Biochemist: An arginine sits on one of the target's helices, a long, charged side chain amid alanines and a valine. The protein is a LysR-family transcriptional regulator from Catenulispora acidiphila, possibly just one domain of it, and the binder is a nanobody.

The target reads: MEPLDLRLVWALLAVAEEQSITRAAARLYVSQQTLSAQIQRLERVLGVELLSRSPRGVTLTAAGRELVAYGSGLSTELDELVVRLRAVAAAEEGTMLPA

The starting nanobody reads: QVQLVESGGGLVQPGGSLRLSCAASGFTIGTYAMGWFRQDPGKEREFVAALSAFNGRAAYADSVKGRFTISRDNAKNTLYLQMNNPKPEDTAVYYCARSDYIGSYRRPESYDYWGQGTQVTVSS

This is the structural model for those sequences.
């Protein structure tokens, strides 16, 4: 099974957070075409549609909304993990014991 | 099934305050763009305020900016419109709406689900 690339999840999160494909692409420093391709790749890896396009516009599918909700929580937990790792390293230096 | 039920309308004096509620069922309110619109008899629905999905960015019609506040309570699955310092021209039926679409949320055509509306009357 192909591993999930978190960068593709972050691409979908950017679309959801900006509520604009144009602004999300700008935020990620890519073209709209590249952003769409990243989301399509994510859809192929997961085997589900995450965006739906129609003449009326673009919607997040139910699966897309679920992934965004989950991914937002994951992003927060990863940020907290980095903070924790830095604190552990700092505490180890501050309490360094003789070998 | 998606349902939106507005409440909290009624008579309010100019300079007073009133809070409208929109209870949502059949979906998680925080994952959709939500809007408040209002309508005078014989006229088209007018944009009042919107709250974006997820990050909750608010937008307001110029006529209500600084006086009205849109918000949501995800635990109660409810959207609010706090109406401070209402004026007689704010008298209308107020509608809660949900949009499935990414992008513009100021136009009524961007919304697919609507409540039944609640009357707000601002008297002198």
């Amino acid at each position: 099974m192909e591993p999930l690339d978190l960068r593709l999840v972050w691409a979908l999160l950017a679309v959801a957070e900006e509520q604009s494909i144009t602004r999300a692409a700008a935020r990620l420093y890519v073209s709209q075409q590249t952003l769409s391709a990243q989301i399509q790749r994510l859809e192929r890896v997961l085997g589900v549609e995450l965006l739906s396009r129609s003449p009326r516009g673009v919607t997040l599918t139910a699966a897309g909304r679920e992934l965004v909700a989950y991914g937002s929580g994951l992003s927060t937990e990863l940020d907290e993990l980095v903070v924790r790792l830095r604190a552990v390293a700092a505490a180890e230096e501050g309490t360094m014991l003789p070998a | 099934q998606v349902q939106l039920v507005e409440s909290g309308g009624g008579l309010v004096q100019p300079g007073g305050s009133l809070r409208l509620s929109c209870a949502a069922s059949g979906f998680t309110i925080g994952t959709y763009a939500m809007g408040w619109f209002r309508q005078d008899p014989g006229k088209e629905r007018e944009f009042v305020a919107a709250l974006s999905a997820f990050n909750g960015r608010a937008a307001y019609a110029d006529s209500v900016k600084g006086r009205f506040t849109i918000s949501r309570d995800n635990a109660k699955n409810t959207l609010y419109l706090q109406m401070n310092n209402p004026k007689p021209e704010d008298t209308a039926v107020y509608y809660c709406a949900r949009s499935d679409y990414i992008g513009s949320y100021r136009r009524p055509e961007s919304y697919d689900y609507w409540g039944q509306g609640t009357q707000v009357t601002v008297s002198s």

Structural biologist: Every structure and binding outcome we discuss is computed, not measured. Numbering runs sequentially along each chain, without an antibody scheme. Mutations are always in the nanobody, and each candidate is compared with its parent, the best design so far. The starting design has no dependable pose on the target.

Biochemist: What happens to binding with Arg57 to Thr in CDR2 and Asp100 to Tyr in CDR3?

Structural biologist: It likely goes down in the prediction. The pair removes two charges, but neither parent nor candidate docks convincingly, so contacts can't tell us why.

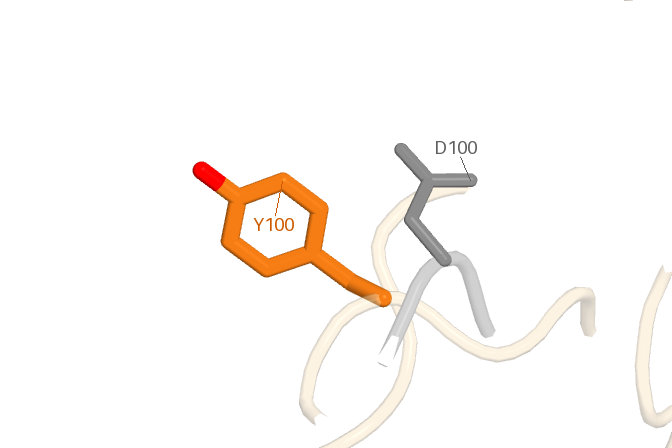
Asp100 to Tyr, with the old binder laid onto the new pose, old side chain gray and new orange; target residues are blue in close-ups, though none is near enough here. Only one of the repeated predictions is pictured each time, with dashes for its possible hydrogen bonds; the discussion ignores those that don't recur across predictions.

Biochemist: How would you describe the impact of Phe54 to Asn in CDR2 with Tyr101 to Asp in CDR3?

Structural biologist: Negative, the modelling suggests. Two aromatic rings give way to small polar groups, leaving less nonpolar surface to bury, but without a reliable pose that explanation is a guess.

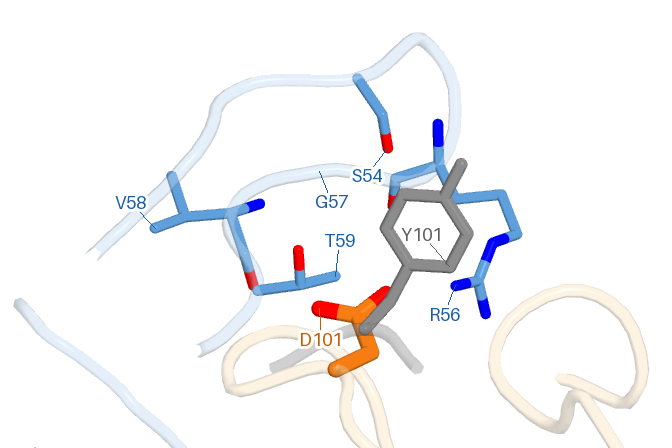
Tyr101 to Asp, with the target's Ser54 and Arg56 through Thr59.

Biochemist: Is binding lost with Thr31 to Asn in CDR1 and Phe54 to Met?

Structural biologist: Yes, predicted binding declines. Methionine stays hydrophobic but is flexible where the ring was rigid. There is still no trustworthy interface to interpret, and the starting design remains the parent.

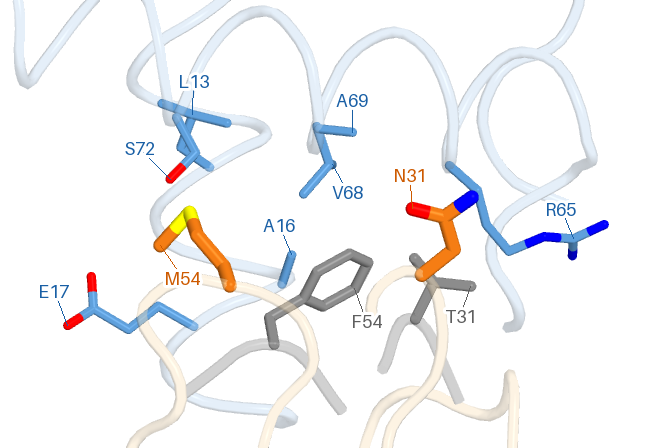
Phe54 to Met and Thr31 to Asn, with target residues including Ala16, Arg65 and Val68.

Biochemist: What happens with Asn55 to Thr in CDR2 and Ser110 to Asp in CDR3?

Structural biologist: Binding is expected to go up, and this becomes the parent. A credible pose emerges, with Thr55 resting against the target's Glu17 and Asp110 grazing its Arg56. Threonine's methyl may help packing, and the acid may suit the nearby positive charge, but I can't divide the credit.

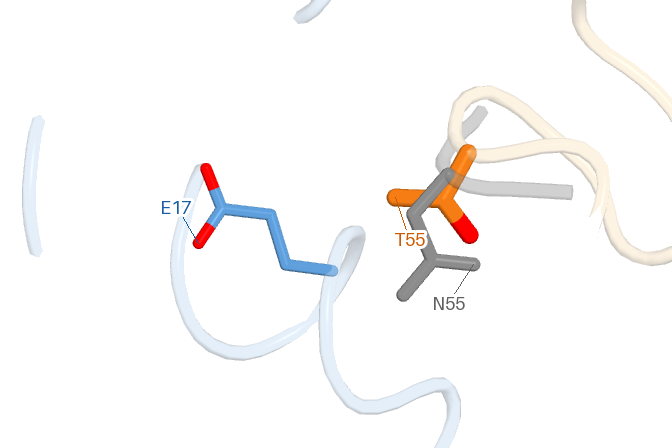
Asn55 to Thr, with the target's Glu17.

Biochemist: And the impact of Phe54 to Ile, plus Ile102 to Trp and Asp110 to Glu in CDR3?

Structural biologist: Strongly negative, by prediction, and the pose becomes uncertain. In the parent, Phe54 nestles against the target's Ala16, Leu60, Arg65 and Val68. Ile102 lies against the target's Gln19 and Val58, with a backbone-to-backbone hydrogen bond to Val58 in a strand. Reshaping both hydrophobic contacts plausibly matters more than lengthening the peripheral Asp110.

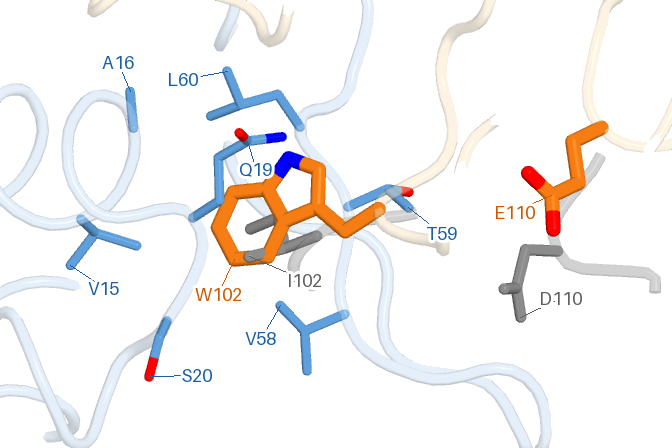
Ile102 to Trp and Asp110 to Glu, with target residues including Gln19, Ser20 and Val58.

Biochemist: Is binding lost with Tyr32 to Phe and Ala33 to Val, both in CDR1?

Structural biologist: No, the model shows a gain, and both carry forward. Phe32 leans on the target's Arg65 as tyrosine did, so that contact needs no hydroxyl. Val33 just reaches the target's Gln19, where alanine had no lasting contact. These small differences don't fully explain the improvement.

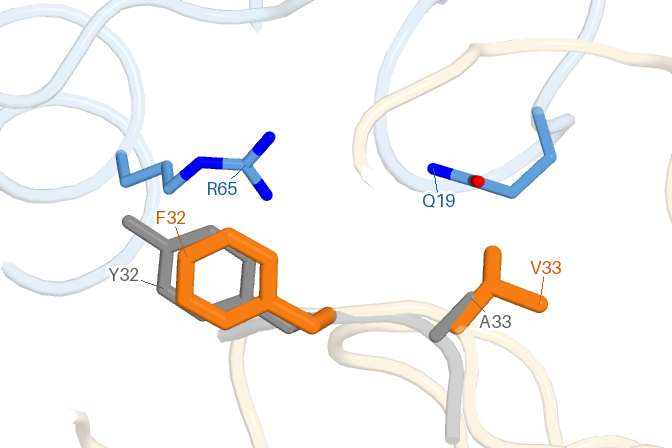
Tyr32 to Phe and Ala33 to Val, with the target's Gln19 and Arg65.

Biochemist: What happens with Ala53 to Thr in CDR2 and Asp100 to Glu?

Structural biologist: Predicted binding goes down sharply. Glu100 keeps aspartate's packing on the target's Thr59 and its backbone hydrogen bond to the target's Arg65. Thr53 loses alanine's light touch on the target's Ala16 and Gln19.

Nearby, Phe54 leaves the target's Leu60 and Arg65 and picks up Glu17, while the binder's Arg57 loses its hydrogen bond to that glutamate's backbone. Thr31 gains a hydrogen bond to the target's Arg65 and Val33 settles against its Gln19, but these apparently can't compensate for a shifted CDR2.

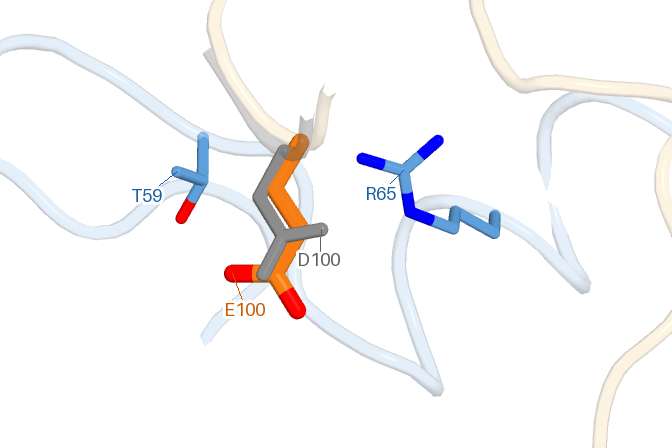
Asp100 to Glu, with the target's Thr59 and Arg65.

Biochemist: How would you describe the impact of Arg57 to Lys with Asp100 to Trp?

Structural biologist: Very negative, most likely, as the prediction no longer settles on a pose. The parent's Arg57 hydrogen-bonds to the backbone of the target's Glu17 and Glu18, despite the like charge of the target's Arg23 nearby. Lysine can't reproduce arginine's spread of donors, and tryptophan may crowd the target's Thr59 and Arg65. Either could be responsible.

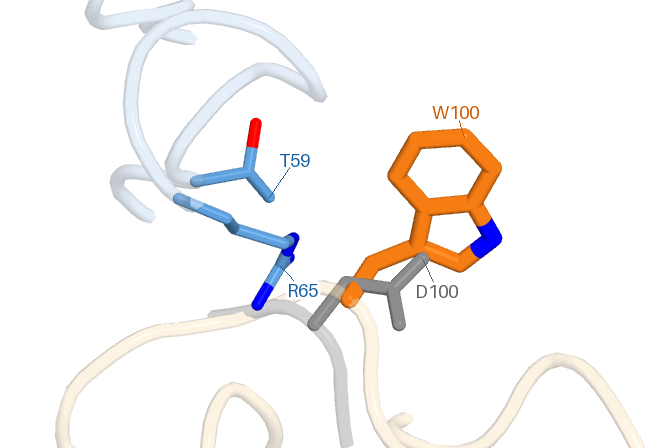
Asp100 to Trp, with the target's Thr59 and Arg65.

Biochemist: Is binding lost with Phe32 to Trp, Phe54 to Trp and Thr55 to His?

Structural biologist: Yes, computed binding declines steeply, with no reliable pose. All three enlarge residues already touching the target: Phe32 at its Arg65, Phe54 at its nonpolar patch, and Thr55 at its Glu17. I suspect there is too little room.

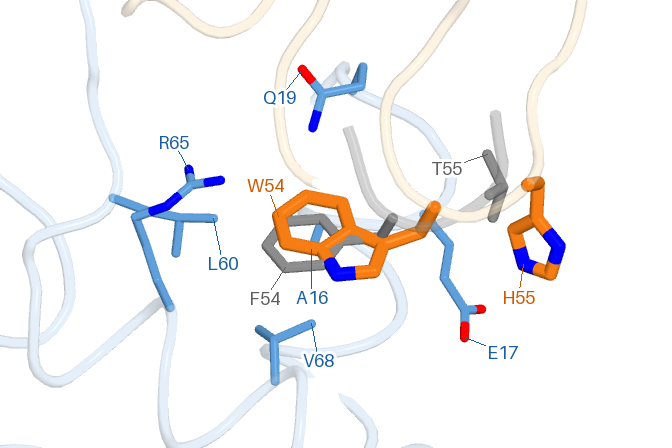
Phe54 to Trp and Thr55 to His, with target residues including Ala16, Glu17, Leu60 and Arg65.

Biochemist: What happens with Thr31 to Glu, Phe54 to Thr and, in CDR3, Asp112 to Gln?

Structural biologist: Binding is predicted to plunge, and the docking turns doubtful. In the parent, Thr31 packs against the target's Arg65 and hydrogen-bonds to it through its own backbone, while Asp112 forms a salt bridge with the target's Arg56. Glutamine lacks that charge, and threonine offers far less surface than Phe54, so several causes are plausible.

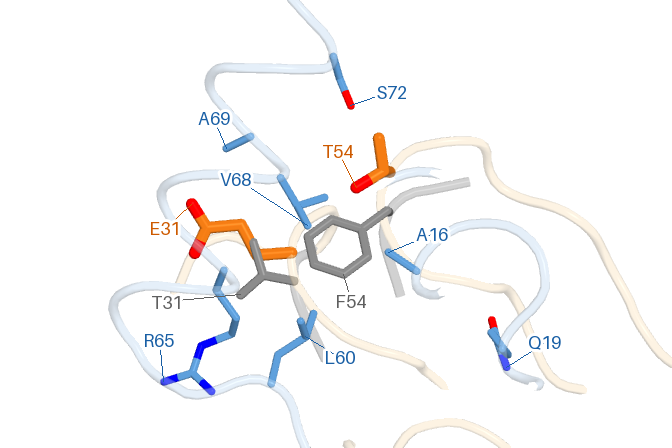
Phe54 to Thr and Thr31 to Glu, with target residues including Ala16, Leu60, Arg65 and Val68.

Biochemist: And the impact of Thr31 to Val with Ile102 to Val?

Structural biologist: Negative in the model. Val31 keeps both of threonine's contacts with the target's Arg65. Val102 still touches the target's Gln19 and keeps the backbone bond to its Val58, but no longer packs against that valine, although Tyr101 now does. Isoleucine's extra carbon may matter, though position 31 could contribute.

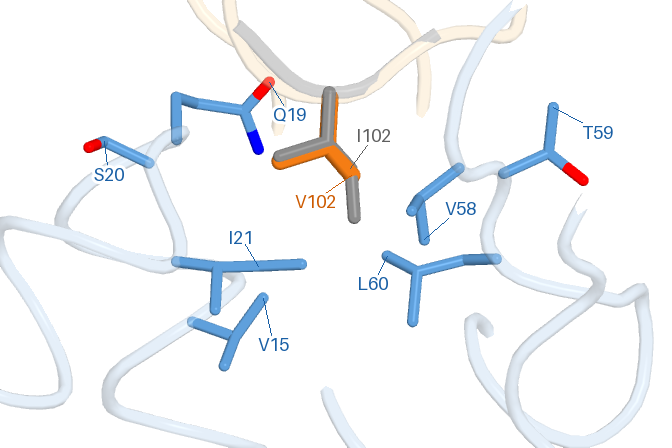
Ile102 to Val, with target residues including Gln19, Ser20 and Val58.

Biochemist: Is binding lost with Asp100 to Ser, Tyr101 to Arg and Ile102 to Leu?

Structural biologist: Yes, the predicted decline is large, leaving no convincing pose. The parent's Tyr101 hydrogen-bonds to the target's Arg56 and lies along its Arg56, Gly57 and Thr59. Removing an acid and adding a base there could invite repulsion, and leucine branches differently from isoleucine at the strand.

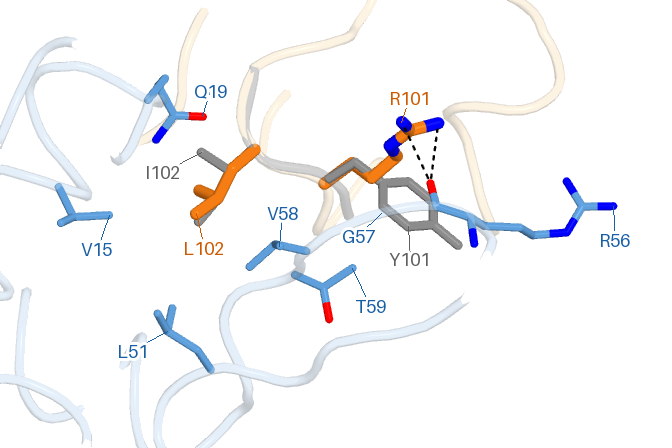
Ile102 to Leu and Tyr101 to Arg, with target residues including Gln19 and Arg56 through Thr59.

Biochemist: What happens with Thr31 to Asp and Phe54 to Tyr?

Structural biologist: Expected binding drops a long way, and the pose is unresolved. An acid near the target's Arg65 sounds attractive, but Thr31 touches it through packing and backbone, with no need for charge. Tyrosine may push a hydroxyl into the nonpolar patch around the target's Leu60 and Val68. I can't separate the two effects.

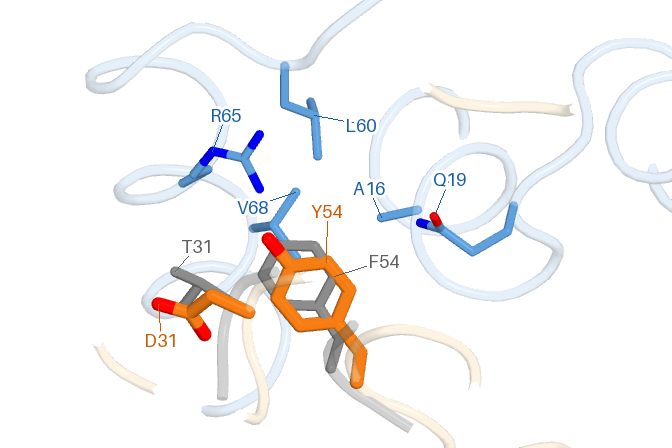
Phe54 to Tyr and Thr31 to Asp, with target residues including Ala16, Leu60, Arg65 and Val68.

Biochemist: How would you describe the impact of Ala53 to Thr with Thr55 to Asn?

Structural biologist: Negative, according to the prediction. Asn55 trades packing on the target's Glu17 for a hydrogen bond to its backbone. The binder's Arg57 gains a salt bridge with the target's Glu18, and Val33 presses on its Gln19. However, Thr53 has no lasting contact, and Phe54 slips off the target's Arg65. Both candidates with Thr53 lose that packing, hinting that a larger side chain there displaces the neighboring ring.

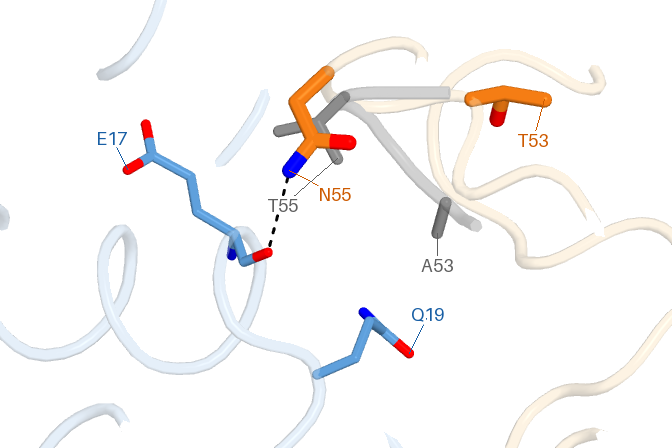
Thr55 to Asn and Ala53 to Thr, with the target's Glu17 and Gln19.

Biochemist: Is binding lost with Tyr101 to Leu, Ser104 to Ile and Tyr105 to Thr, all in CDR3?

Structural biologist: No, a gain is predicted, making this the parent. Leu101 still packs on the target's Arg56 and Gly57, giving up tyrosine's hydrogen bond and its contact with the target's Thr59. Ile104 hydrogen-bonds through its backbone to the target's Gln19, where serine had no steady contact. Position 105 stays clear of the target.

Elsewhere, Asp100 gains a salt bridge with the target's Arg56, Ser52 meets its Gln19, Ile102 reaches its Ser20, and the binder's Arg57 moves away from its Arg23. Backbone bonds from Gly103 to the target's Gln19 and from Glu109 to its Arg56 disappear. The loop seems to reseat, and no single mutation can claim the benefit.

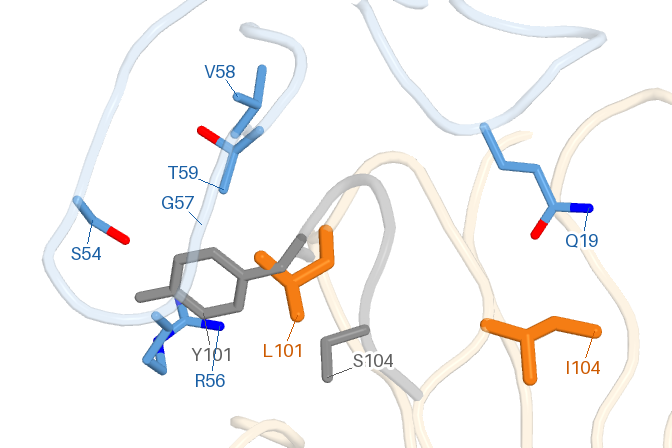
Tyr101 to Leu and Ser104 to Ile, with target residues including Gln19, Arg56, Gly57 and Thr59.

Biochemist: What happens with Ile29 to Val in CDR1 and Gly103 to Arg in CDR3?

Structural biologist: Predicted binding stays about put, so the parent stands. Position 29 has no steady target contact either way. Glycine only brushed the target's Gln19, whereas Arg103 packs against it and hydrogen-bonds to the backbone of the target's Arg56. Ile102 swaps the target's Ser20 for Leu60. The cost of ordering a long side chain may offset the new contacts.

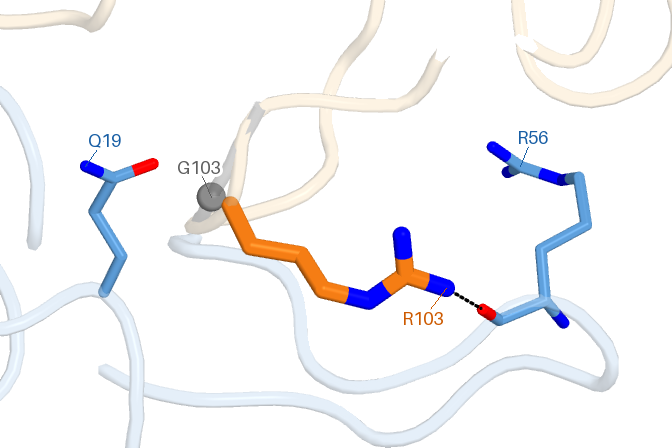
Gly103 to Arg, with the target's Gln19 and Arg56.

Biochemist: And the impact of Phe32 to Asp with Leu101 to Trp?

Structural biologist: Heavily negative in the modelling, with no dependable pose. Aspartate removes the ring lying against the target's Arg65, and tryptophan may be too bulky for leucine's place by the target's Arg56 and Gly57, even though tyrosine fitted there.

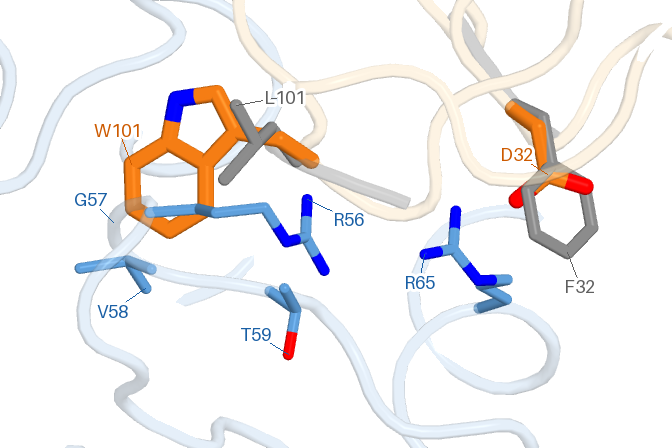
Leu101 to Trp and Phe32 to Asp, laid onto the parent's pose, with the target's Arg56 through Thr59 and Arg65.

Biochemist: Which design comes out best overall?

Structural biologist: The one combining Tyr32 to Phe, Ala33 to Val, Asn55 to Thr, Tyr101 to Leu, Ser104 to Ile, Tyr105 to Thr and Ser110 to Asp. Its predicted binding is far better than the start's, though confidence in the interface is only moderate.

It reads: QVQLVESGGGLVQPGGSLRLSCAASGFTIGTFVMGWFRQDPGKEREFVAALSAFTGRAAYADSVKGRFTISRDNAKNTLYLQMNNPKPEDTAVYYCARSDLIGITRRPEDYDYWGQGTQVTVSS

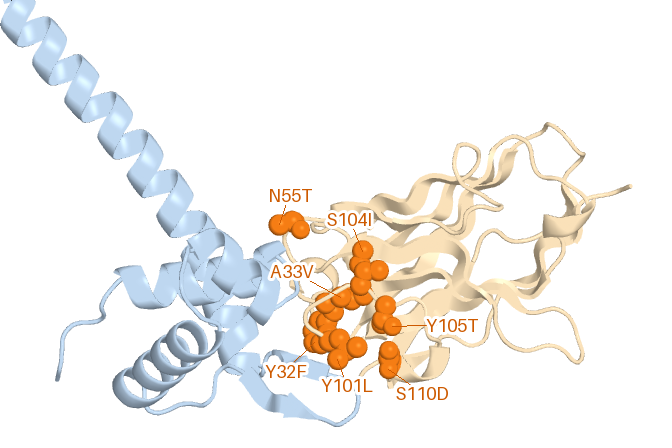
The final complex, target pale blue and binder pale orange, with side chains that differ from the start as orange spheres.

Biochemist: So what does this target want from a binder?

Structural biologist: On the helical side, the predictions favor phenylalanine at binder position 54, against the target's Ala16, Leu60, Arg65, Val68 and Ala69. Every candidate replacing it fares worse, though always with other mutations. They also favor Thr31 and Phe32 against the target's Arg65, a small residue at 53, and Thr55 and Arg57 at the target's Glu17.

In CDR3, they favor Asp100 pairing with the target's Arg56, a medium-sized hydrophobic residue at 101, and Ile102 packed and backbone-bonded against the target's Val58. Ile104 and Asp110 add backbone hydrogen bonds to the target's Gln19 and Arg56, respectively.

The predictions argue against tryptophan at the contact positions tried, acids at 31 or 32 merely because an arginine is close, and extra polar contacts that come at the expense of Phe54's packing.